# Side-chain changes in a minibinder for a DUF523 domain-containing protein

The starting design was a 71-residue, three-helix minibinder, modelled against a mostly helical face of a DUF523 domain-containing protein from Peptostreptococcaceae.

Target sequence: MRKPKIVVSECLYGTKCRYDGQGYNDKVIQSLKDYVDIQTVCPELAIGLSIPREPIRIEMNKENEEYRLIDYNSKNDYTNQMTEFSEEFINGLDDIDGFILKSRSPTCGLKDAKVYYCGNKCSIRSNENGFFSQKIIDKYDYLPIENEGRLKNYNIRDNFFTRIFFIPELYN

Starting binder: MDREELIAYLTKEGGSPKEFFRLNKELIREMRESGELTEEEYERLDRVTDEVAEFVAELIREFREEGGEGR

The two are predicted to dock like this:
Amino acid sequence: MRKPKIVVSECLYGTKCRYDGQGYNDKVIQSLKDYVDIQTVCPELAIGLSIPREPIRIEMNKENEEYRLIDYNSKNDYTNQMTEFSEEFINGLDDIDGFILKSRSPTCGLKDAKVYYCGNKCSIRSNENGFFSQKIIDKYDYLPIENEGRLKNYNIRDNFFTRIFFIPELYN
Amino acid sequence: MDREELIAYLTKEGGSPKEFFRLNKELIREMRESGELTEEEYERLDRVTDEVAEFVAELIREFREEGGEGR
């Protein structure tokens, strides 16, 4: 049985790369590293954002419902850079078996990122995918893709383990 | 049931590894009976199903023991 290879949001692997300079020592990921090969990614650092930084967010244009990735304070728009990075990262992946992505992130969120209208302080949605994670889903929706919060649920975690270890064997 | 439905089983609420492996055993047997698998292919998949099921069961047990020992 070969080691599965998974992509993990870098801040969950202990790196202090969050917008506020935090990282997490996620217990499931620390234990899992003995059984899988881990490749990390921090999309916000990869496009050149600093630590610390103001948080970016998803904004929707009312006229055309287009989503943009915006620093609310500076009004800088990172949509194109994030899209380009995400596509290049995905094109460079080889033999990936799954993903663990950071919850509630405007880049890595899985059905839990917030969306705002331009200028608004309150979100209008809280169930969207982040910009990076949307690209992952578009290509890899047949693979297990989870976040660290959901993996605290034993049933979700056990099913995730079953998928990452069995699916590659079924199709060899 | 088909292969896509089996894979999706673990992504739906209520799915479990034990039932997944049972369903997989049924599927590969049906595929052998229909001719989609040769006997050799069936035997490999049947053996791999058991090996991975045992590994996953042990992994699950280890992770639960780590969480339960330090209450």

The binder's third helix laid Val52, Phe55, Leu59 and Phe63 along a largely hydrophobic strip that included the target's Tyr35, Phe161, Phe165 and Phe166. Its second helix covered the target's Thr162 and Phe166, while its first reached Arg163, Ile167 and Tyr171. All structures and outcomes here were computed, with no experiment behind them.

## 1. p.Leu59Asp

The predicted binding call for p.Leu59Asp was a large loss. In the middle of the third helix, leucine had nestled against the target's Tyr35, Phe161 and Phe165. Aspartate kept Phe161 and formed a salt bridge with the target's Arg157, but sat near the like-charged Asp158, and the binder shifted. A carboxylate probably suited this aromatic patch poorly.

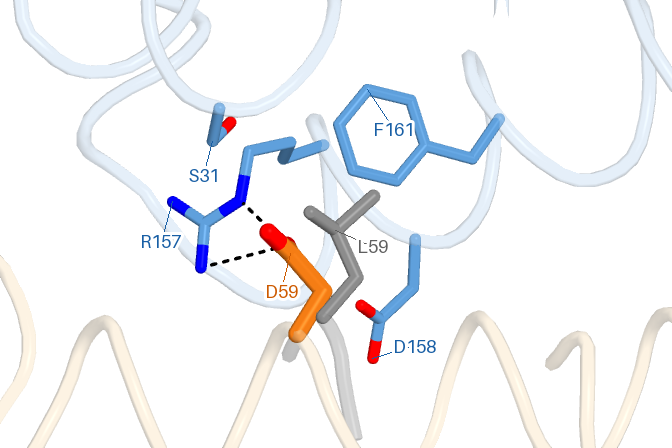
Binder p.Leu59Asp near target Arg157, Asp158 and Phe161, with the old side chain gray, the new one orange and target residues blue. Here and below, any dashes link polar atoms that lie close in one sampled model; the text follows the consensus of the predictions, so the two can differ.

## 2. p.Phe55Leu

The modelled interface after p.Phe55Leu was plausibly less stable. One turn earlier on that helix, phenylalanine had spanned the target's Met1, Tyr35 and Phe165. Leucine lost Met1, and the binder's Glu66 lost its hydrogen bond to the target's Ser31. Though still hydrophobic, leucine may have filled the space less fully than a flat ring.

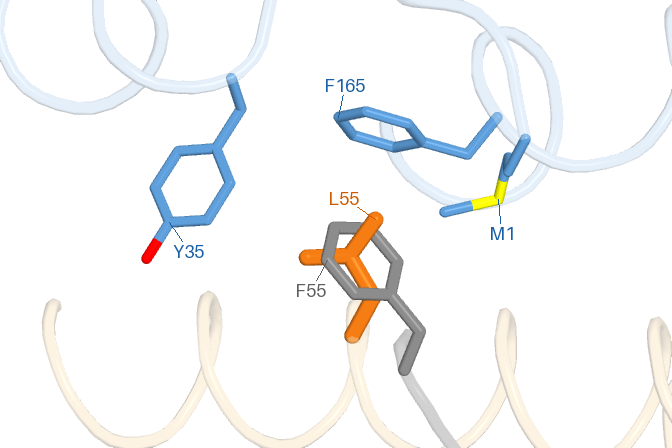
Binder p.Phe55Leu beside target Met1, Tyr35 and Phe165.

## 3. p.Phe63Leu

Scoring p.Phe63Leu gave a verdict of much weaker predicted binding. Late in the third helix, the ring had touched the target's Val28, Ser31, Leu32, Arg157 and Phe161. Leucine no longer reached Val28 or Leu32, which likely left a hydrophobic hollow underfilled.

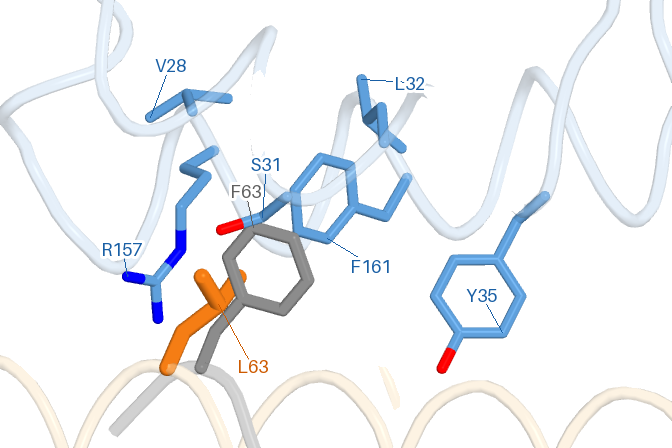
Binder p.Phe63Leu among target Val28, Ser31, Leu32, Arg157 and Phe161.

## 4. p.Arg44Lys

The predicted grip of the p.Arg44Lys variant loosened. Arginine, early in the third helix, had only grazed the target's Glu169 and Asn172, and lysine made no lasting contact. The charge was unchanged, so arginine's reach and broader hydrogen-bonding group may have mattered, though such faint contacts explain little.

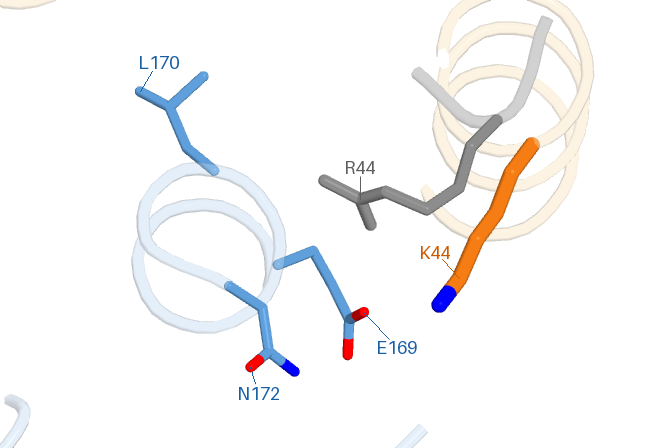
Binder p.Arg44Lys near target Glu169 and Asn172.

## 5. p.Ile60Glu and p.Glu66Gln

For p.Ile60Glu with p.Glu66Gln, the computed binding call was essentially no change. On the third helix, Glu60 traded isoleucine's contact with the target's Asp158 for one with Tyr154 and a salt bridge to Arg157. Gln66 preserved the hydrogen bond to the target's Ser31. The binder's Phe63 slipped off the target's Phe161, so gains and losses may have cancelled. The starting design remained the best design so far.

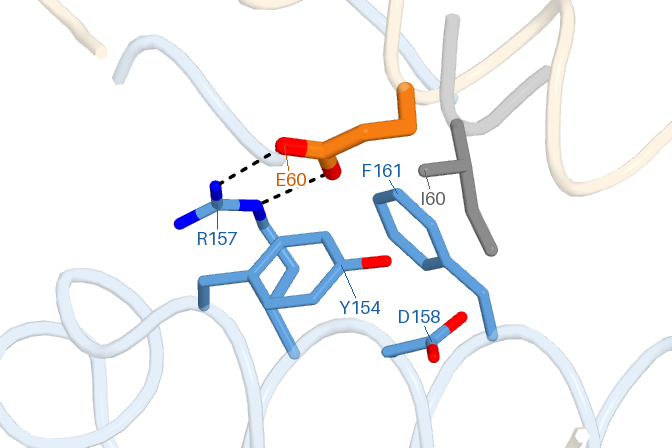
Binder p.Ile60Glu near target Tyr154, Arg157 and Asp158.

## 6. p.Glu4Lys

After p.Glu4Lys, the predicted interface was plausibly far more stable. Glutamate, near the start of the first helix, had lacked a consistent partner, whereas lysine lay against the target's Tyr142. The binder's Ile7 gained Tyr142 and Leu143, and its Thr11 made a backbone hydrogen bond with Arg163, while its Leu10 gave up contacts.

The helix seemed to have settled differently, perhaps because lysine's long, positive side chain suited a target loop that also carried Asp141. This became the best design so far.

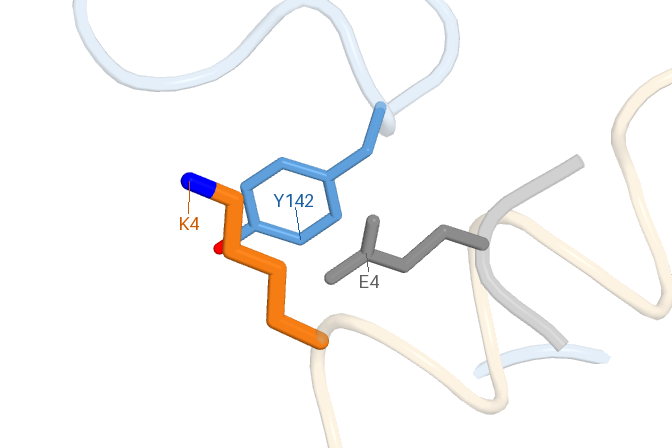
Binder p.Glu4Lys beside target Tyr142.

## 7. p.Phe55Leu and p.Arg64Ile

The verdict on adding p.Phe55Leu and p.Arg64Ile was a large predicted loss. This time Leu55 retained the ring's target partners, Met1, Tyr35 and Phe165. Further along the third helix, Ile64 left the interface, removing arginine's salt bridge to the target's Asp158 along with its like-charge approach to Arg157. Both the smaller hydrophobe and the missing bridge could have contributed.

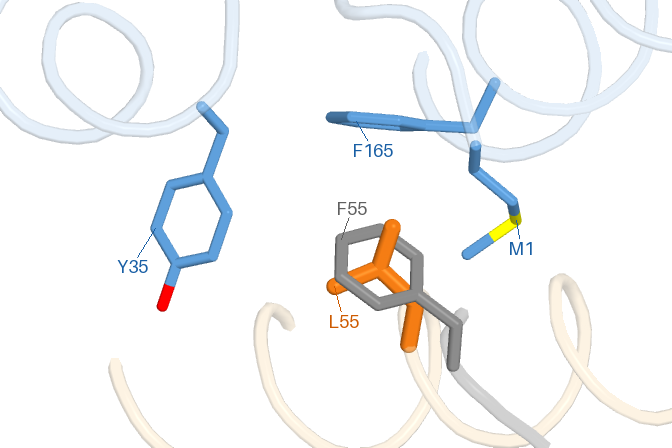
Binder p.Phe55Leu with target Met1, Tyr35 and Phe165.

## 8. p.Leu10Ile and p.Phe55Leu

With p.Leu10Ile and p.Phe55Leu, the modelled grip loosened sharply. In the first helix, Ile10 rested on the target's Phe166 and Leu170, which leucine had only brushed. Leu55 lost the target's Tyr35, and the binder's Thr11 came off Phe166. Leu55 had already fared poorly alone, but the share due to isoleucine, a less helix-friendly residue, could not be separated.

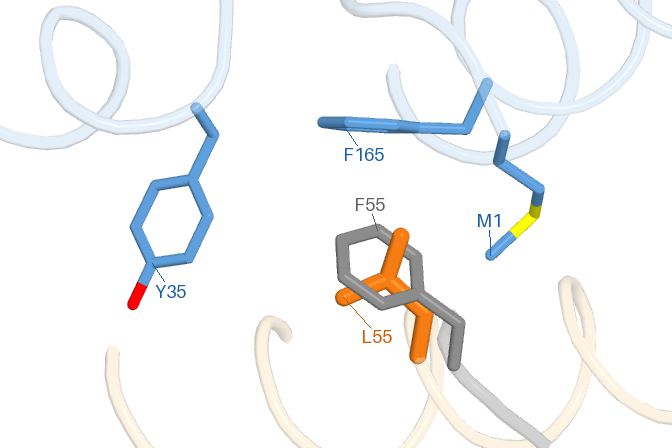
Binder p.Phe55Leu against target Met1, Tyr35 and Phe165.

## 9. p.Val48Ile

The binding call for p.Val48Ile was a predicted loss. At this third-helix position, valine and isoleucine both leaned on the target's Glu169, and the binder's Phe63 even picked up the target's Val28. Extra hydrocarbon offers little to an acidic neighbour, but the contacts did not explain the decline.

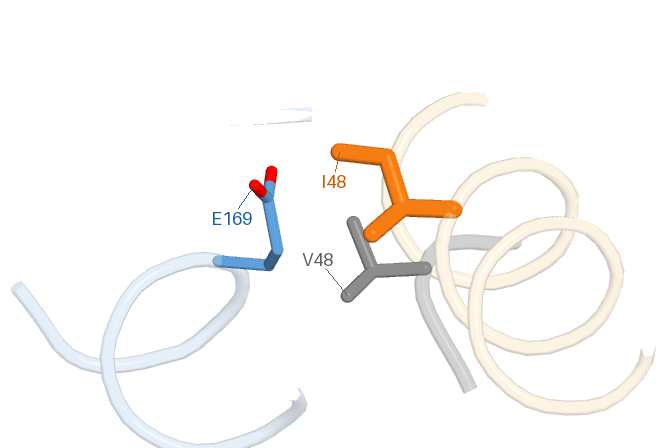
Binder p.Val48Ile beside target Glu169.

## 10. p.Ala8Arg and p.Gly67Phe

The computed interface after p.Ala8Arg and p.Gly67Phe was plausibly more stable. In the first helix, alanine had hardly reached the target's Tyr142; arginine lay against it and formed a salt bridge with Asp141. At the end of the third helix, Phe67 covered the target's Lys27, Val28 and Arg157, where glycine had offered nothing. The binder's Glu69 also paired with Arg157.

Either the new charges in contact or the added hydrophobic surface could have helped. Both substitutions joined Lys4 in the best design so far.

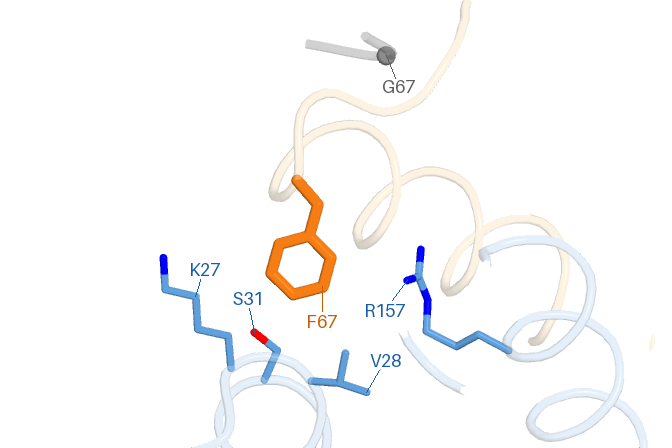
Binder p.Gly67Phe near target Lys27, Val28 and Arg157.

## 11. p.Arg3Met and p.Pro17Asn

Scored together, p.Arg3Met and p.Pro17Asn were about neutral for predicted binding. In the first helix, Met3 surrendered arginine's salt bridge to the target's Asp97 and hydrogen bond to the Ile96 backbone, but kept Tyr171 and added Leu170. In the second, Asn17 exchanged proline's contact with the target's Asp158 for a hydrogen bond to Thr162. These trades may have balanced, and neither substitution was kept.

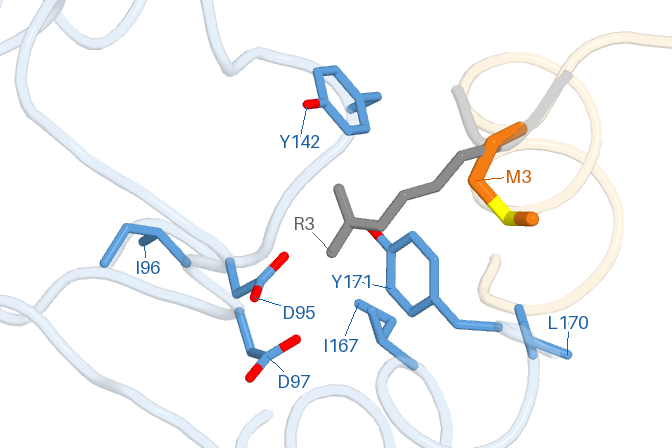
Binder p.Arg3Met near target Ile96, Asp97, Leu170 and Tyr171.

## 12. p.Thr49Leu

The expected grip of the p.Thr49Leu variant neither tightened nor loosened appreciably. Both side chains met the target's Phe166 from the third helix. The binder's Leu10 and Val48 gained contact with that ring while its Asn24 lost it, suggesting that the greasier leucine mostly reshuffled the packing. Threonine stayed.

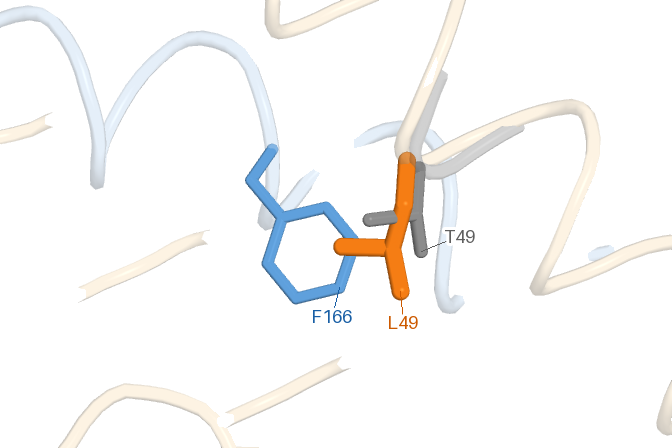
Binder p.Thr49Leu beside target Phe166.

## 13. p.Val52Arg and p.Leu59Phe

The predicted call for p.Val52Arg with p.Leu59Phe was little or no change. On the third helix, Arg52 lost valine's contacts with the target's Met1 and Phe165 but formed a salt bridge with Glu169. Phe59 kept leucine's aromatic partners and extended to the target's Ser31 and Leu32, while the binder's Glu62 lost its hydrogen bond to Tyr35. A larger hydrophobe at 59 appeared tolerable in this pairing, which was not carried forward.

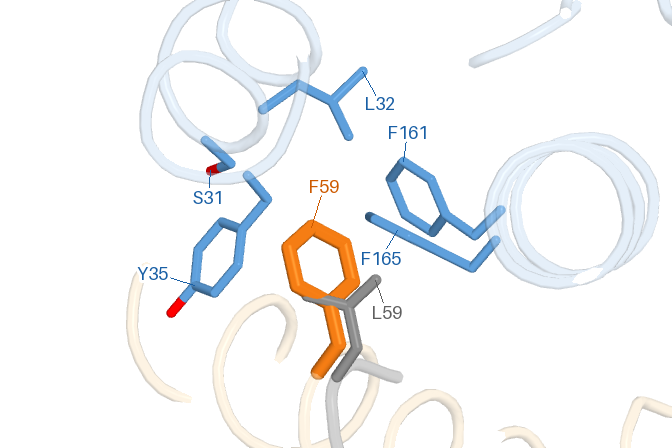
Binder p.Leu59Phe among target Ser31, Leu32, Tyr35, Phe161 and Phe165.

## 14. p.Arg64Tyr

Following p.Arg64Tyr, the modelled interface was plausibly less stable. Arginine had lain against the target's Tyr154 and paired with Asp158. Tyrosine held neither, and the binder's Phe67 lost the target's Arg157. Like isoleucine earlier, an uncharged ring could not replace the salt bridge, which probably helped secure this end of the third helix.

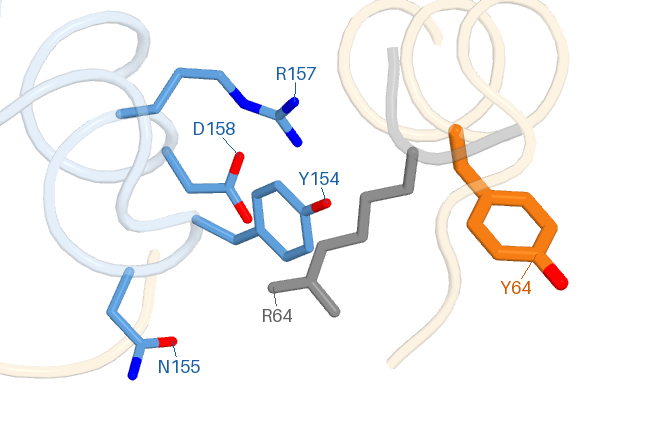
Binder p.Arg64Tyr near target Tyr154, Arg157 and Asp158.

## 15. p.Leu59His

The verdict for p.Leu59His was a loss in predicted binding. Histidine kept the target's Tyr35 but let go of Phe161 and Phe165. Considered alongside aspartate and phenylalanine at the same position, this suggested that the site needed a nonpolar side chain, and that a ring alone was not enough.

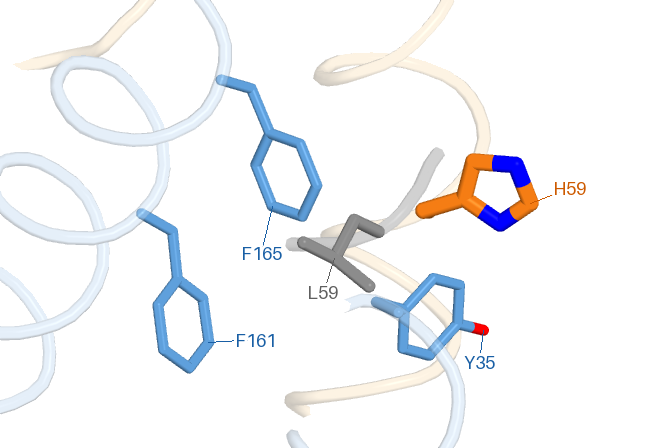
Binder p.Leu59His beside target Tyr35, Phe161 and Phe165.

## 16. p.Phe55Ser and p.Arg64Ile

The computed grip of the variant with p.Phe55Ser and p.Arg64Ile loosened greatly. Small, polar serine abandoned the target's Met1, Tyr35 and Phe165, while isoleucine dropped Tyr154 and the Asp158 salt bridge. The third helix thus lost both hydrophobic cover and a charge pair, though their separate costs were unresolved.

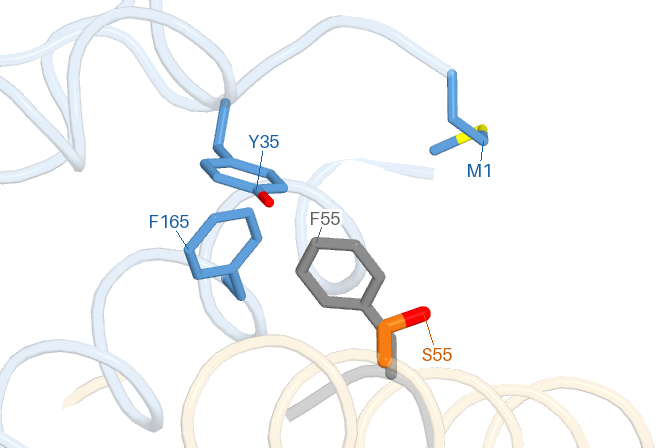
Binder p.Phe55Ser near target Met1, Tyr35 and Phe165.

## The final design and what the predictions favor

The best design overall came from round 10 and carried p.Glu4Lys, p.Ala8Arg and p.Gly67Phe. It was predicted to bind far better than the start, with a confidently modelled interface.

Final binder: MDRKELIRYLTKEGGSPKEFFRLNKELIREMRESGELTEEEYERLDRVTDEVAEFVAELIREFREEFGEGR

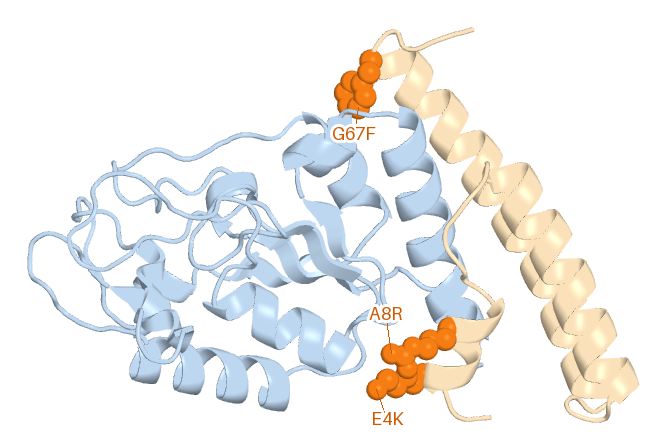
The final complex, with the target pale blue, the binder pale orange and the side chains that differ from the start as orange spheres.

The predictions favored a well-filled hydrophobic face on the binder's third helix: phenylalanine at 55 and 63, and a substantial nonpolar residue such as leucine at 59. These covered the target's Met1, Leu32, Tyr35, Phe161 and Phe165. Around that core, they favored binder Arg64 opposite the target's Asp158, Arg44 near its C-terminus, and the compact Val48.

The clearest predicted gain came from binder Lys4 against the target's Tyr142. Binder Arg8 beside the target's Asp141 and Phe67 over its Val28 added more, with support only as a pair.

The changes to avoid, by these predictions, were smaller side chains at binder positions 55 and 63, polar or acidic ones at 59, and removal of the positive charge at 64. Even the mild-looking p.Arg44Lys and p.Val48Ile were disfavored, and a new salt bridge did not make up for disrupting the hydrophobic core.